# Reshaping a nanobody against UPF0305 protein AW729_06675

The surface this nanobody covers combines helices and loops, with hydrophobic side chains lying among histidines and charged residues. It belongs to UPF0305 protein AW729_06675, from an unclassified Methanosphaera. All structures here are models, and all binding outcomes are predicted from them rather than measured.

Target sequence: MLTEGNLTYDQLKEILQEKADEIKLDDLYELSYLFNDDVKYLPDKYGEDYRKSIVQLMIKRYNLLKNDKKSYPGLVDKDEIAKINELLNREFEDKILNKFNIIIIYTGYFLKEPIHPSSSVFAGLKSISYDGENYYCPIKKHHVENENAICKYCIAKEV

Starting nanobody: EVQLVESGGGLVQPGGSLRLSCTASGMKYTPLLMGWYRQAPGNQRELAATITIDGDTNYADSVKGRFTISRDKNTVYLQMNSLKPEDTAVYYCHLARLSGFGFLLFYWGQGTQVTVSS

Predicted structure:
């Protein structure tokens, strides 16, 4: 739980970094095996490319967070603090993911990127688009009702 | 747990028709994509047709104009017309859904045999 008082972006980053320091090598191995054999029958390398892009991106962002020395001025809005606390308290089906919810927060509030890579959406689904100002996610509207989905923490807008 | 139940396969003469169906259960929300893949003996499993939750369809070139995919929530259908011997394969129902953390999860049925021979 984040504090009830004012919270700076620098303080938020430090809290996320402290949580990131608790992630062990075994946790990174477990994350890397999250996807199973279900993808092996997808056309060509789509399943492997999807799994690699998501997992590799999560690991890349973890390393960026851990090594982030930039200063971030300003206060986090109180509505956003409540939203961040909701995510930090979330229980995912795959328990290892509970350790990596900090990556979702870092991605949205510091990197300002969509959770998914723009090129990794399944072949029958449309990709994330960018109009120079905002990202748009074609699948977000189908998941806002799913209480377990992280889409509401993603900066990409519905289409 | 997600389950896919396929039906409608069988033996048919060239030029004939079959209708496959597949019903998905064991999930709270409608899948983002459902479809059919097929695998002939000695070949890799390949796409036949898919349909998204928004109704967008995708067909392999080899089946365009002959196969029609349709969907009613968690049930997907494949109408196969003008069947050819090269359509002989095991047809696998397939779906994709989004996990809570944002990963696509993929599921397969047990397969149903379609045999086209004179």
């Amino acid at each position: 739980m984040l504090t009830e008082g004012n919270l700076t972006y620098d303080q938020l980053k430090e809290i996320l970094q402290e949580k990131a320091d608790e992630i062990k090598l075994d946790d990174l191995y477990e994350l890397s095996y999250l996807f199973n054999d279900d993808v092996k029958y997808l056309p060509d390398k789509y399943g492997e490319d999807y799994r690699k892009s998501i997992v590799q991106l999560m690991i890349k962002r973890y390393n960026l967070l851990k090594n982030d020395k930039k200063s971030y001025p300003g206060l986090v809005d109180k509505d956003e603090i409540a939203k961040i606390n909701e995510l930090l308290n979330r229980e995912f089906e795959d328990k290892i993911l509970n350790k990596f919810n900090i990556i979702i927060i870092y991605t949205g509030y510091f990197l300002k990127e969509p959770i998914h890579p723009s090129s990794s959406v399944f072949a029958g689904l449309k990709s994330i688009s960018y109009d120079g100002e905002n990202y748009y996610c074609p699948i977000k509207k189908h998941h806002v009702e799913n209480e377990n989905a992280i889409c509401k923490y993603c900066i990409a807008k519905e289409v | 747990e997600v389950q896919l139940v396929e039906s409608g396969g069988g033996l048919v003469q060239p030029g004939g028709s079959l209708r496959l169906s597949c019903t998905a259960s064991g999930m709270k929300y409608t899948p983002l994509l459902m479809g059919w893949y097929r695998q002939a003996p000695g070949n890799q499993r390949e796409l036949a047709a898919t349909i998204t939750i928004d109704g967008d369809t995708n067909y392999a070139d080899s089946v365009k104009g002959r196969f029609t995919i349709s969907r009613d929530k968690n049930t997907v259908y494949l109408q196969m017309n003008s069947l050819k011997p090269e359509d002989t394969a095991v047809y696998y129902c397939h779906l994709a859904r989004l996990s809570g953390f944002g990963f696509l999860l993929f599921y397969w049925g047990q397969g149903t045999q379609v045999t086209v021979s004179s």

Numbering runs sequentially along each chain, without an antibody scheme. Every substitution is in the binder, and each variant is compared with the incumbent, the best design so far.

## L98T and G100I

What happens when CDR3 takes L98T and G100I? The pair is predicted to be very harmful. In the incumbent, L98 rests against target I139 and H143, while G100 forms a backbone hydrogen bond with target I150. The variant has no reliable pose, so its contacts cannot explain the loss.

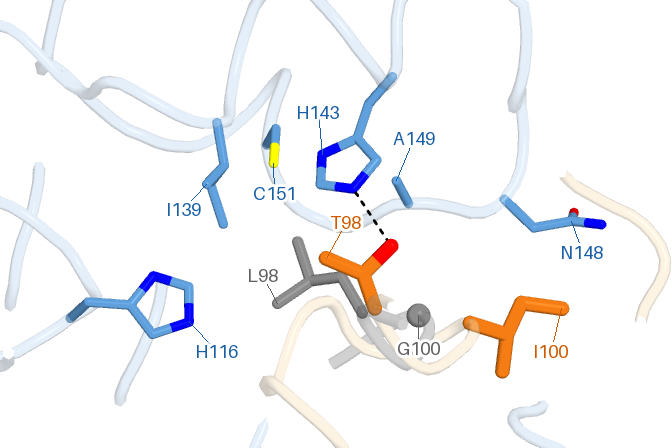
G100I and L98T near target H116, I139, H143 and N148, with old side chains gray, new ones orange and target residues blue. Throughout, dashed lines are the polar contacts of just the one model drawn; the text counts only contacts that most of the models share.

## L98F and G100D

How do L98F and G100D fare at the same positions? They are predicted to be helpful, and both carry forward. F98 keeps the leucine's partners and extends to target H116 and C151. D100 retains the backbone bond and adds contact with target F92 and N148. Both may fill spare room, though neither can be credited alone.

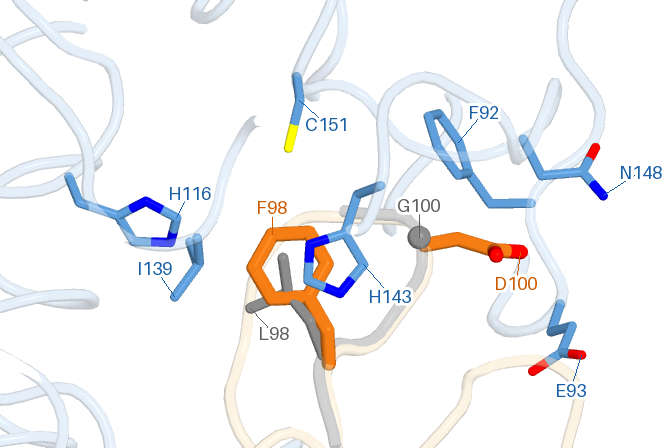
L98F and G100D near target F92, H116, I139, H143 and N148.

## T52V and F106I

Can CDR2 take T52V while CDR3 takes F106I? The combination is predicted to be very harmful. The incumbent's T52 touches target L125, and its F106 lies against target D38, V39 and L42. Losing a hydroxyl or an aromatic ring could matter, but no dependable pose emerges to show which.

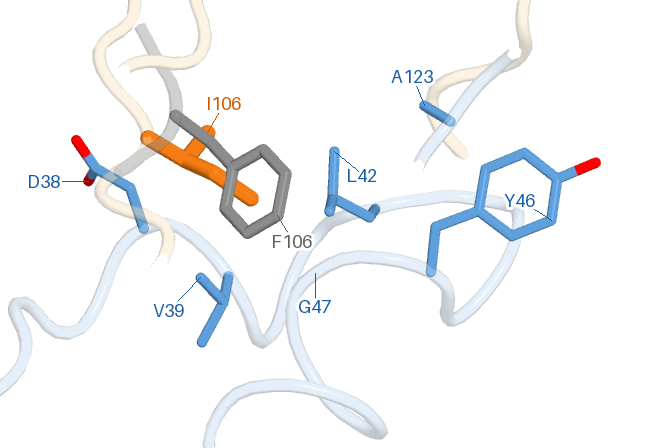
F106I near target D38, V39, L42 and Y46.

## D100M

What does D100M do in CDR3? It is predicted to be very harmful. Aspartate sits against target F92 and N148, with its backbone bonded to target I150, whereas the methionine variant cannot be placed with confidence. A longer, nonpolar side chain may suit this partly polar spot poorly.

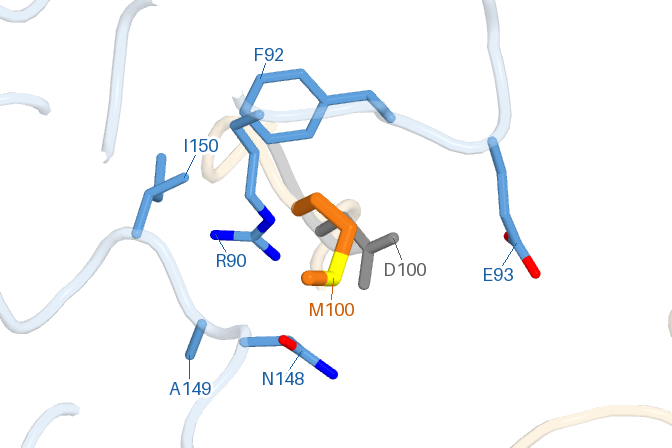
D100M near target R90, F92, E93 and N148.

## Y29L and L32I

How does CDR1 respond to Y29L and L32I? Together they are predicted to be helpful, and both join the incumbent. L29 keeps the tyrosine's contacts with target H143, N146 and A149 and adds N148. I32 stays on target I139 but trades H143 for F122 and L125, plausibly better company for an aliphatic side chain. Elsewhere, binder R97 gains a salt bridge to target E93, and binder D100 loses its backbone bond to target I150.

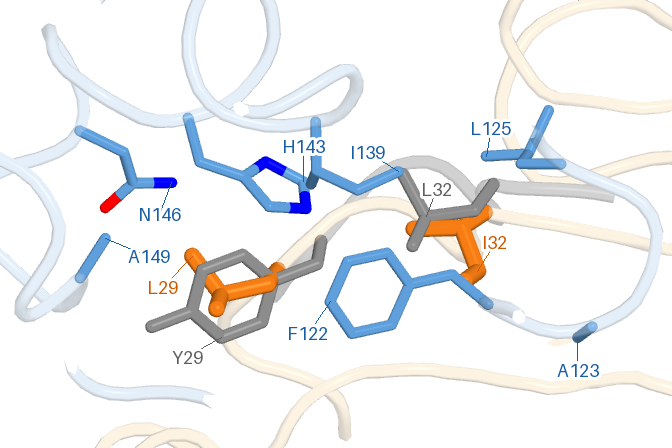
Y29L and L32I near target F122, L125, I139, H143 and N146.

## I53V and F98Y

What follows from I53V in CDR2 and F98Y in CDR3? These conservative substitutions are predicted to be very harmful together. V53 still touches target H142. Y98 keeps target H116 and I139 but exchanges F122 for H143. The added hydroxyl may be awkward to bury, although such modest contact changes do not explain so large a loss.

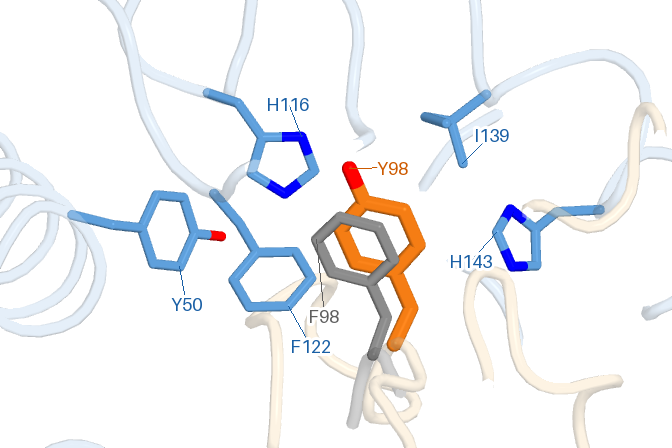
F98Y near target H116, F122, I139 and H143.

## R97T

What is the effect of R97T in CDR3? It is predicted to be helpful and is kept. The salt bridge to target E93 disappears, and threonine makes no lasting target contact. However, binder L105 now meets target D37, and binder F106 forms a backbone hydrogen bond with target D38. The benefit may come from how the loop settles.

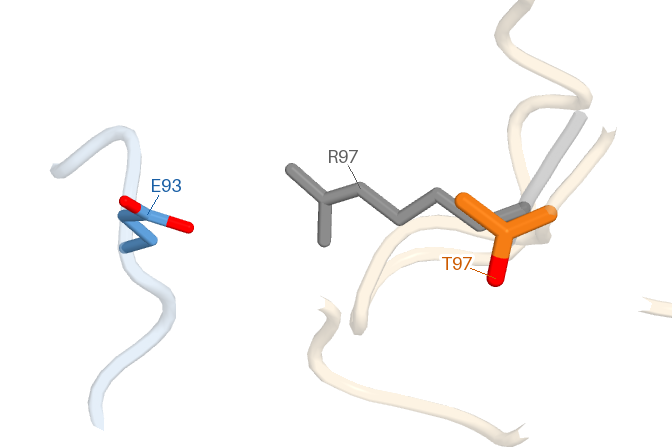
R97T near target E93.

## F103T

Does CDR3 tolerate F103T? The substitution is predicted to be harmful. Phenylalanine fills a hydrophobic patch of target L34, F35, I54, M58 and L97, with which the small, polar threonine keeps no steady contact. Neighboring binder L104 also loses its backbone bond to target Y50, suggesting that this anchor supports the surrounding loop.

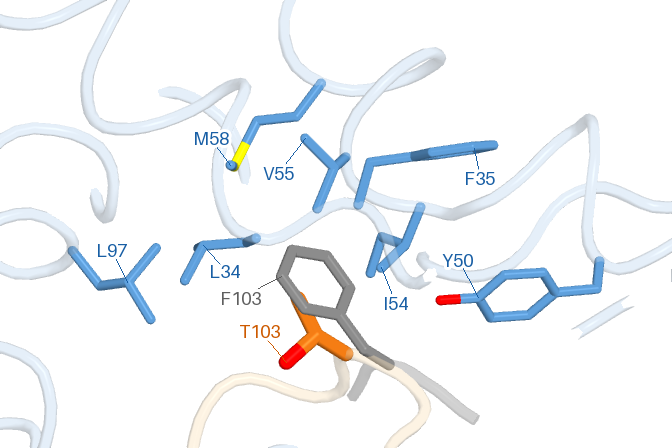
F103T near target L34, F35, I54, M58 and L97.

## D100Q

How does D100Q compare with the incumbent? It is predicted to be very harmful. Aspartate touches target F92 and hydrogen-bonds to the backbone of target E93, despite their like charges. Glutamine removes that repulsion and keeps F92, but bonds to target N148 instead, while binder L104 loses its bond to target Y50. As with methionine, extra length may be the difficulty.

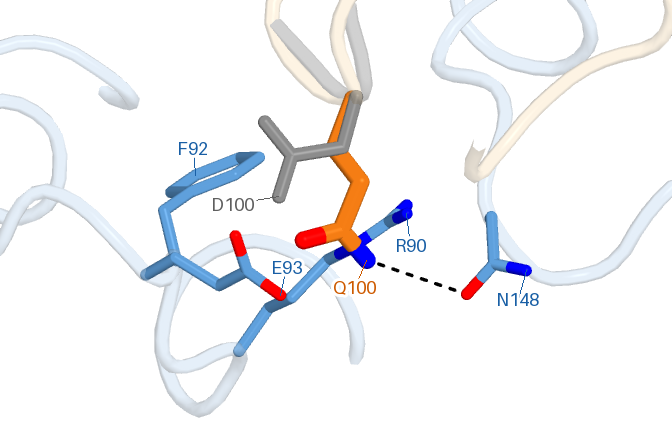
D100Q near target R90, F92, E93 and N148.

## G102S

What comes of G102S in CDR3? The prediction is that it is harmful. Serine preserves glycine's backbone bond to target H116 and adds contact with target I150. Farther away, binder I32 leaves target F122, and binder T52 leaves target G124 and L125, although salt bridges form to target K126. Even a small side chain here may shift the binder's seating.

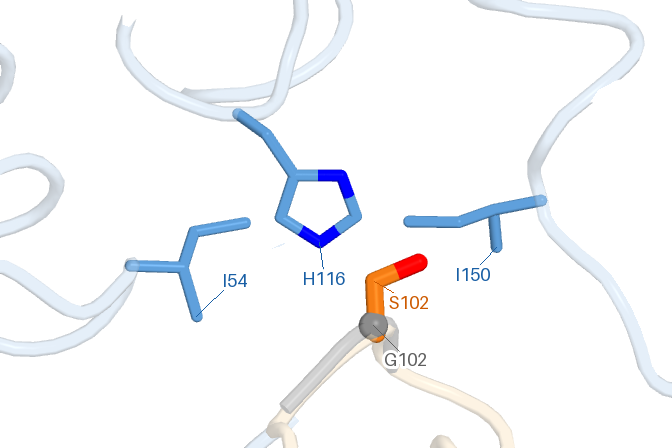
G102S near target I54, H116 and I150.

## L104Q

What does L104Q bring to CDR3? It is predicted to be helpful and enters the incumbent. Glutamine keeps leucine's packing and backbone bond with target Y50. It gives up contact with target F122 but hydrogen-bonds to the backbone of target V121 and A123. Its amide probably satisfies polar groups that leucine cannot.

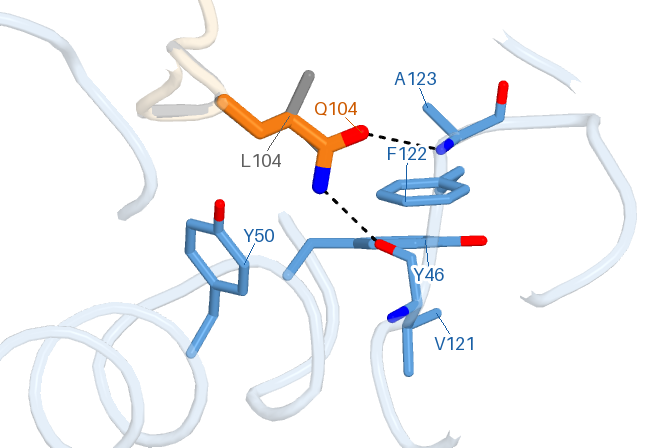
L104Q near target Y50, V121, F122 and A123.

## D54L and F103A

What if D54L in CDR2 accompanies F103A in CDR3? This variant is predicted to be very harmful. L54 touches target K141, H142 and V144 but loses aspartate's salt bridge to K141 and hydrogen bond to H142. A103 reaches only target F35 in the hydrophobic patch, and the pose shifts. Either loss could contribute.

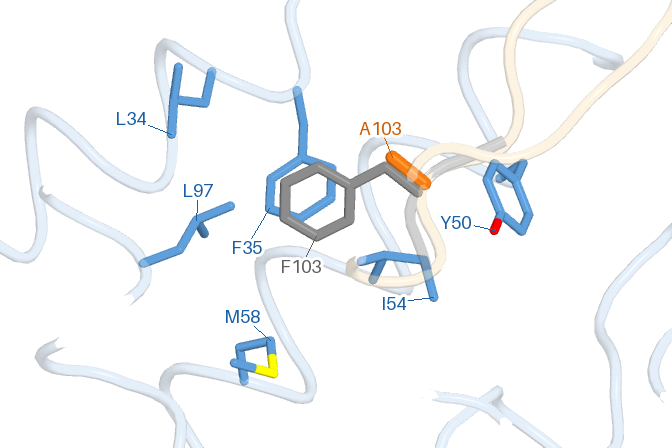
F103A near target L34, F35, I54, M58 and L97.

## F103L

Where does F103L leave the design? It is predicted to be harmless, with no clear gain, so phenylalanine stays. Leucine holds target L34 and F35 while losing I54, M58 and L97, and binder L105 and F106 exchange contacts with target D37 for N36. Considering threonine and alanine too, sufficient hydrophobic bulk seems more important here than aromaticity.

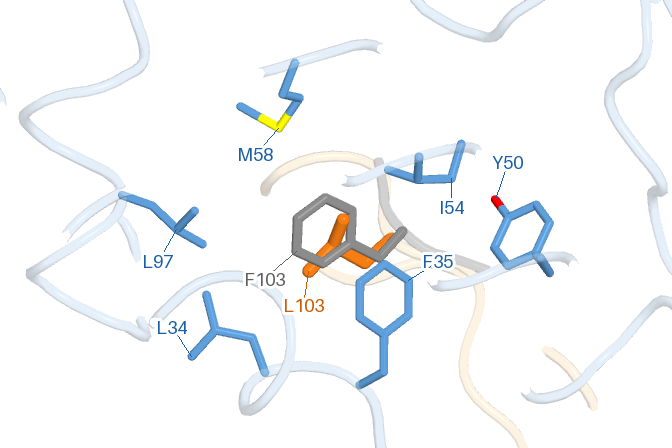
F103L near target L34, F35, I54 and M58.

## I53T

How does I53T play out in CDR2? It is predicted to be harmful. Threonine touches target H142, as isoleucine does, and adds a hydrogen bond to it. Yet binder I32 loses target F122 and L125, and binder T52 loses target G124. That packing may be worth more than the new bond and the salt bridges gained with target K126.

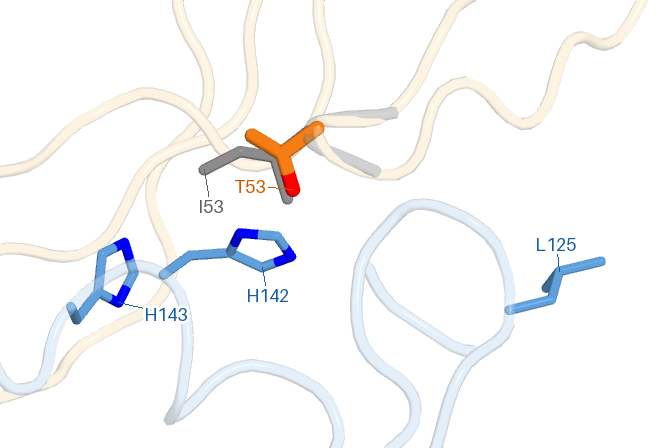
I53T near target L125, H142 and H143.

## F101M and F106L

What results from F101M and F106L in CDR3? Jointly they are predicted to be very harmful. M101 keeps target F92, L97, F100 and I104 but swaps M58 for N101. L106 retains only target L42, losing packing with V39, Y46 and A123 and backbone bonds to D37 and D38. The larger visible loss is at 106, but the substitutions are not tested separately.

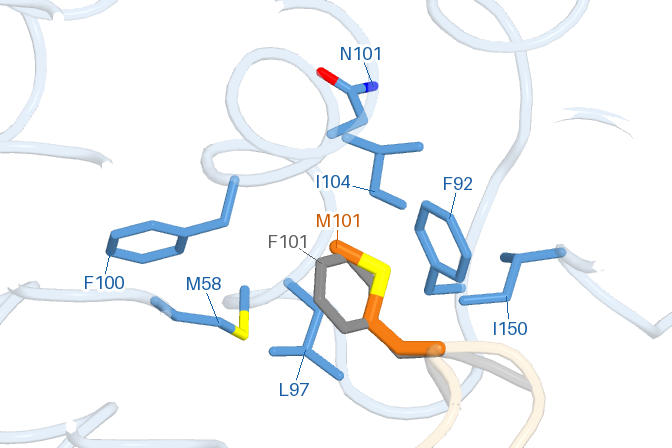
F101M near target M58, F92, L97, F100 and I104.

## The resulting design and its target

The best design overall carries Y29L, L32I, R97T, L98F, G100D and L104Q. It is predicted to bind far better than the starting nanobody, with a confidently modeled interface.

Final nanobody: EVQLVESGGGLVQPGGSLRLSCTASGMKLTPILMGWYRQAPGNQRELAATITIDGDTNYADSVKGRFTISRDKNTVYLQMNSLKPEDTAVYYCHLATFSDFGFQLFYWGQGTQVTVSS

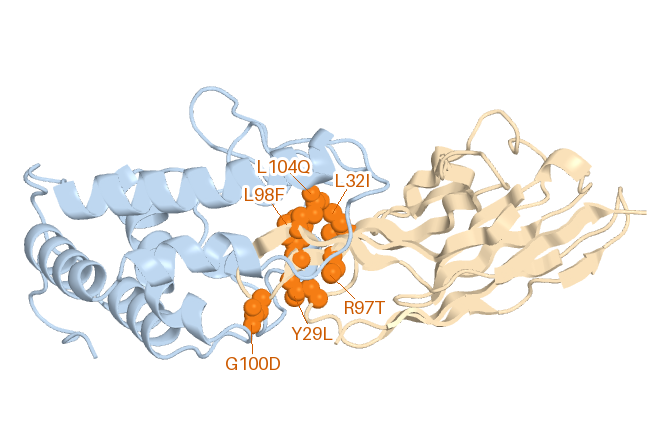
The whole final complex, with the target pale blue, the binder pale orange and side chains that differ from the start as orange spheres.

The predictions favor a CDR3 anchored by large hydrophobic side chains. Binder F101 sits against target M58, F92 and F100, phenylalanine or leucine at 103 against target L34 and F35, and F106 against target V39, L42 and Y46. Binder F98 and I32 cover target F122 and I139, while L29 lies by target H143 and I53 by target H142. The support for F98, F101, F106, L29 and I32 comes from paired substitutions, so their individual importance is less certain.

Polar groups are favored in particular places: binder Q104 at the backbone of target V121 and A123, and D100 near target E93. Binder D54 also pairs with target K141, though it is never tested alone. Glycine is preferred to serine at binder 102, and threonine to arginine at 97.

The predictions argue against long side chains at binder 100, small ones at 103 and threonine at 53. On this surface, an extra hydrogen bond or salt bridge appears to be a poor trade when it costs hydrophobic packing elsewhere.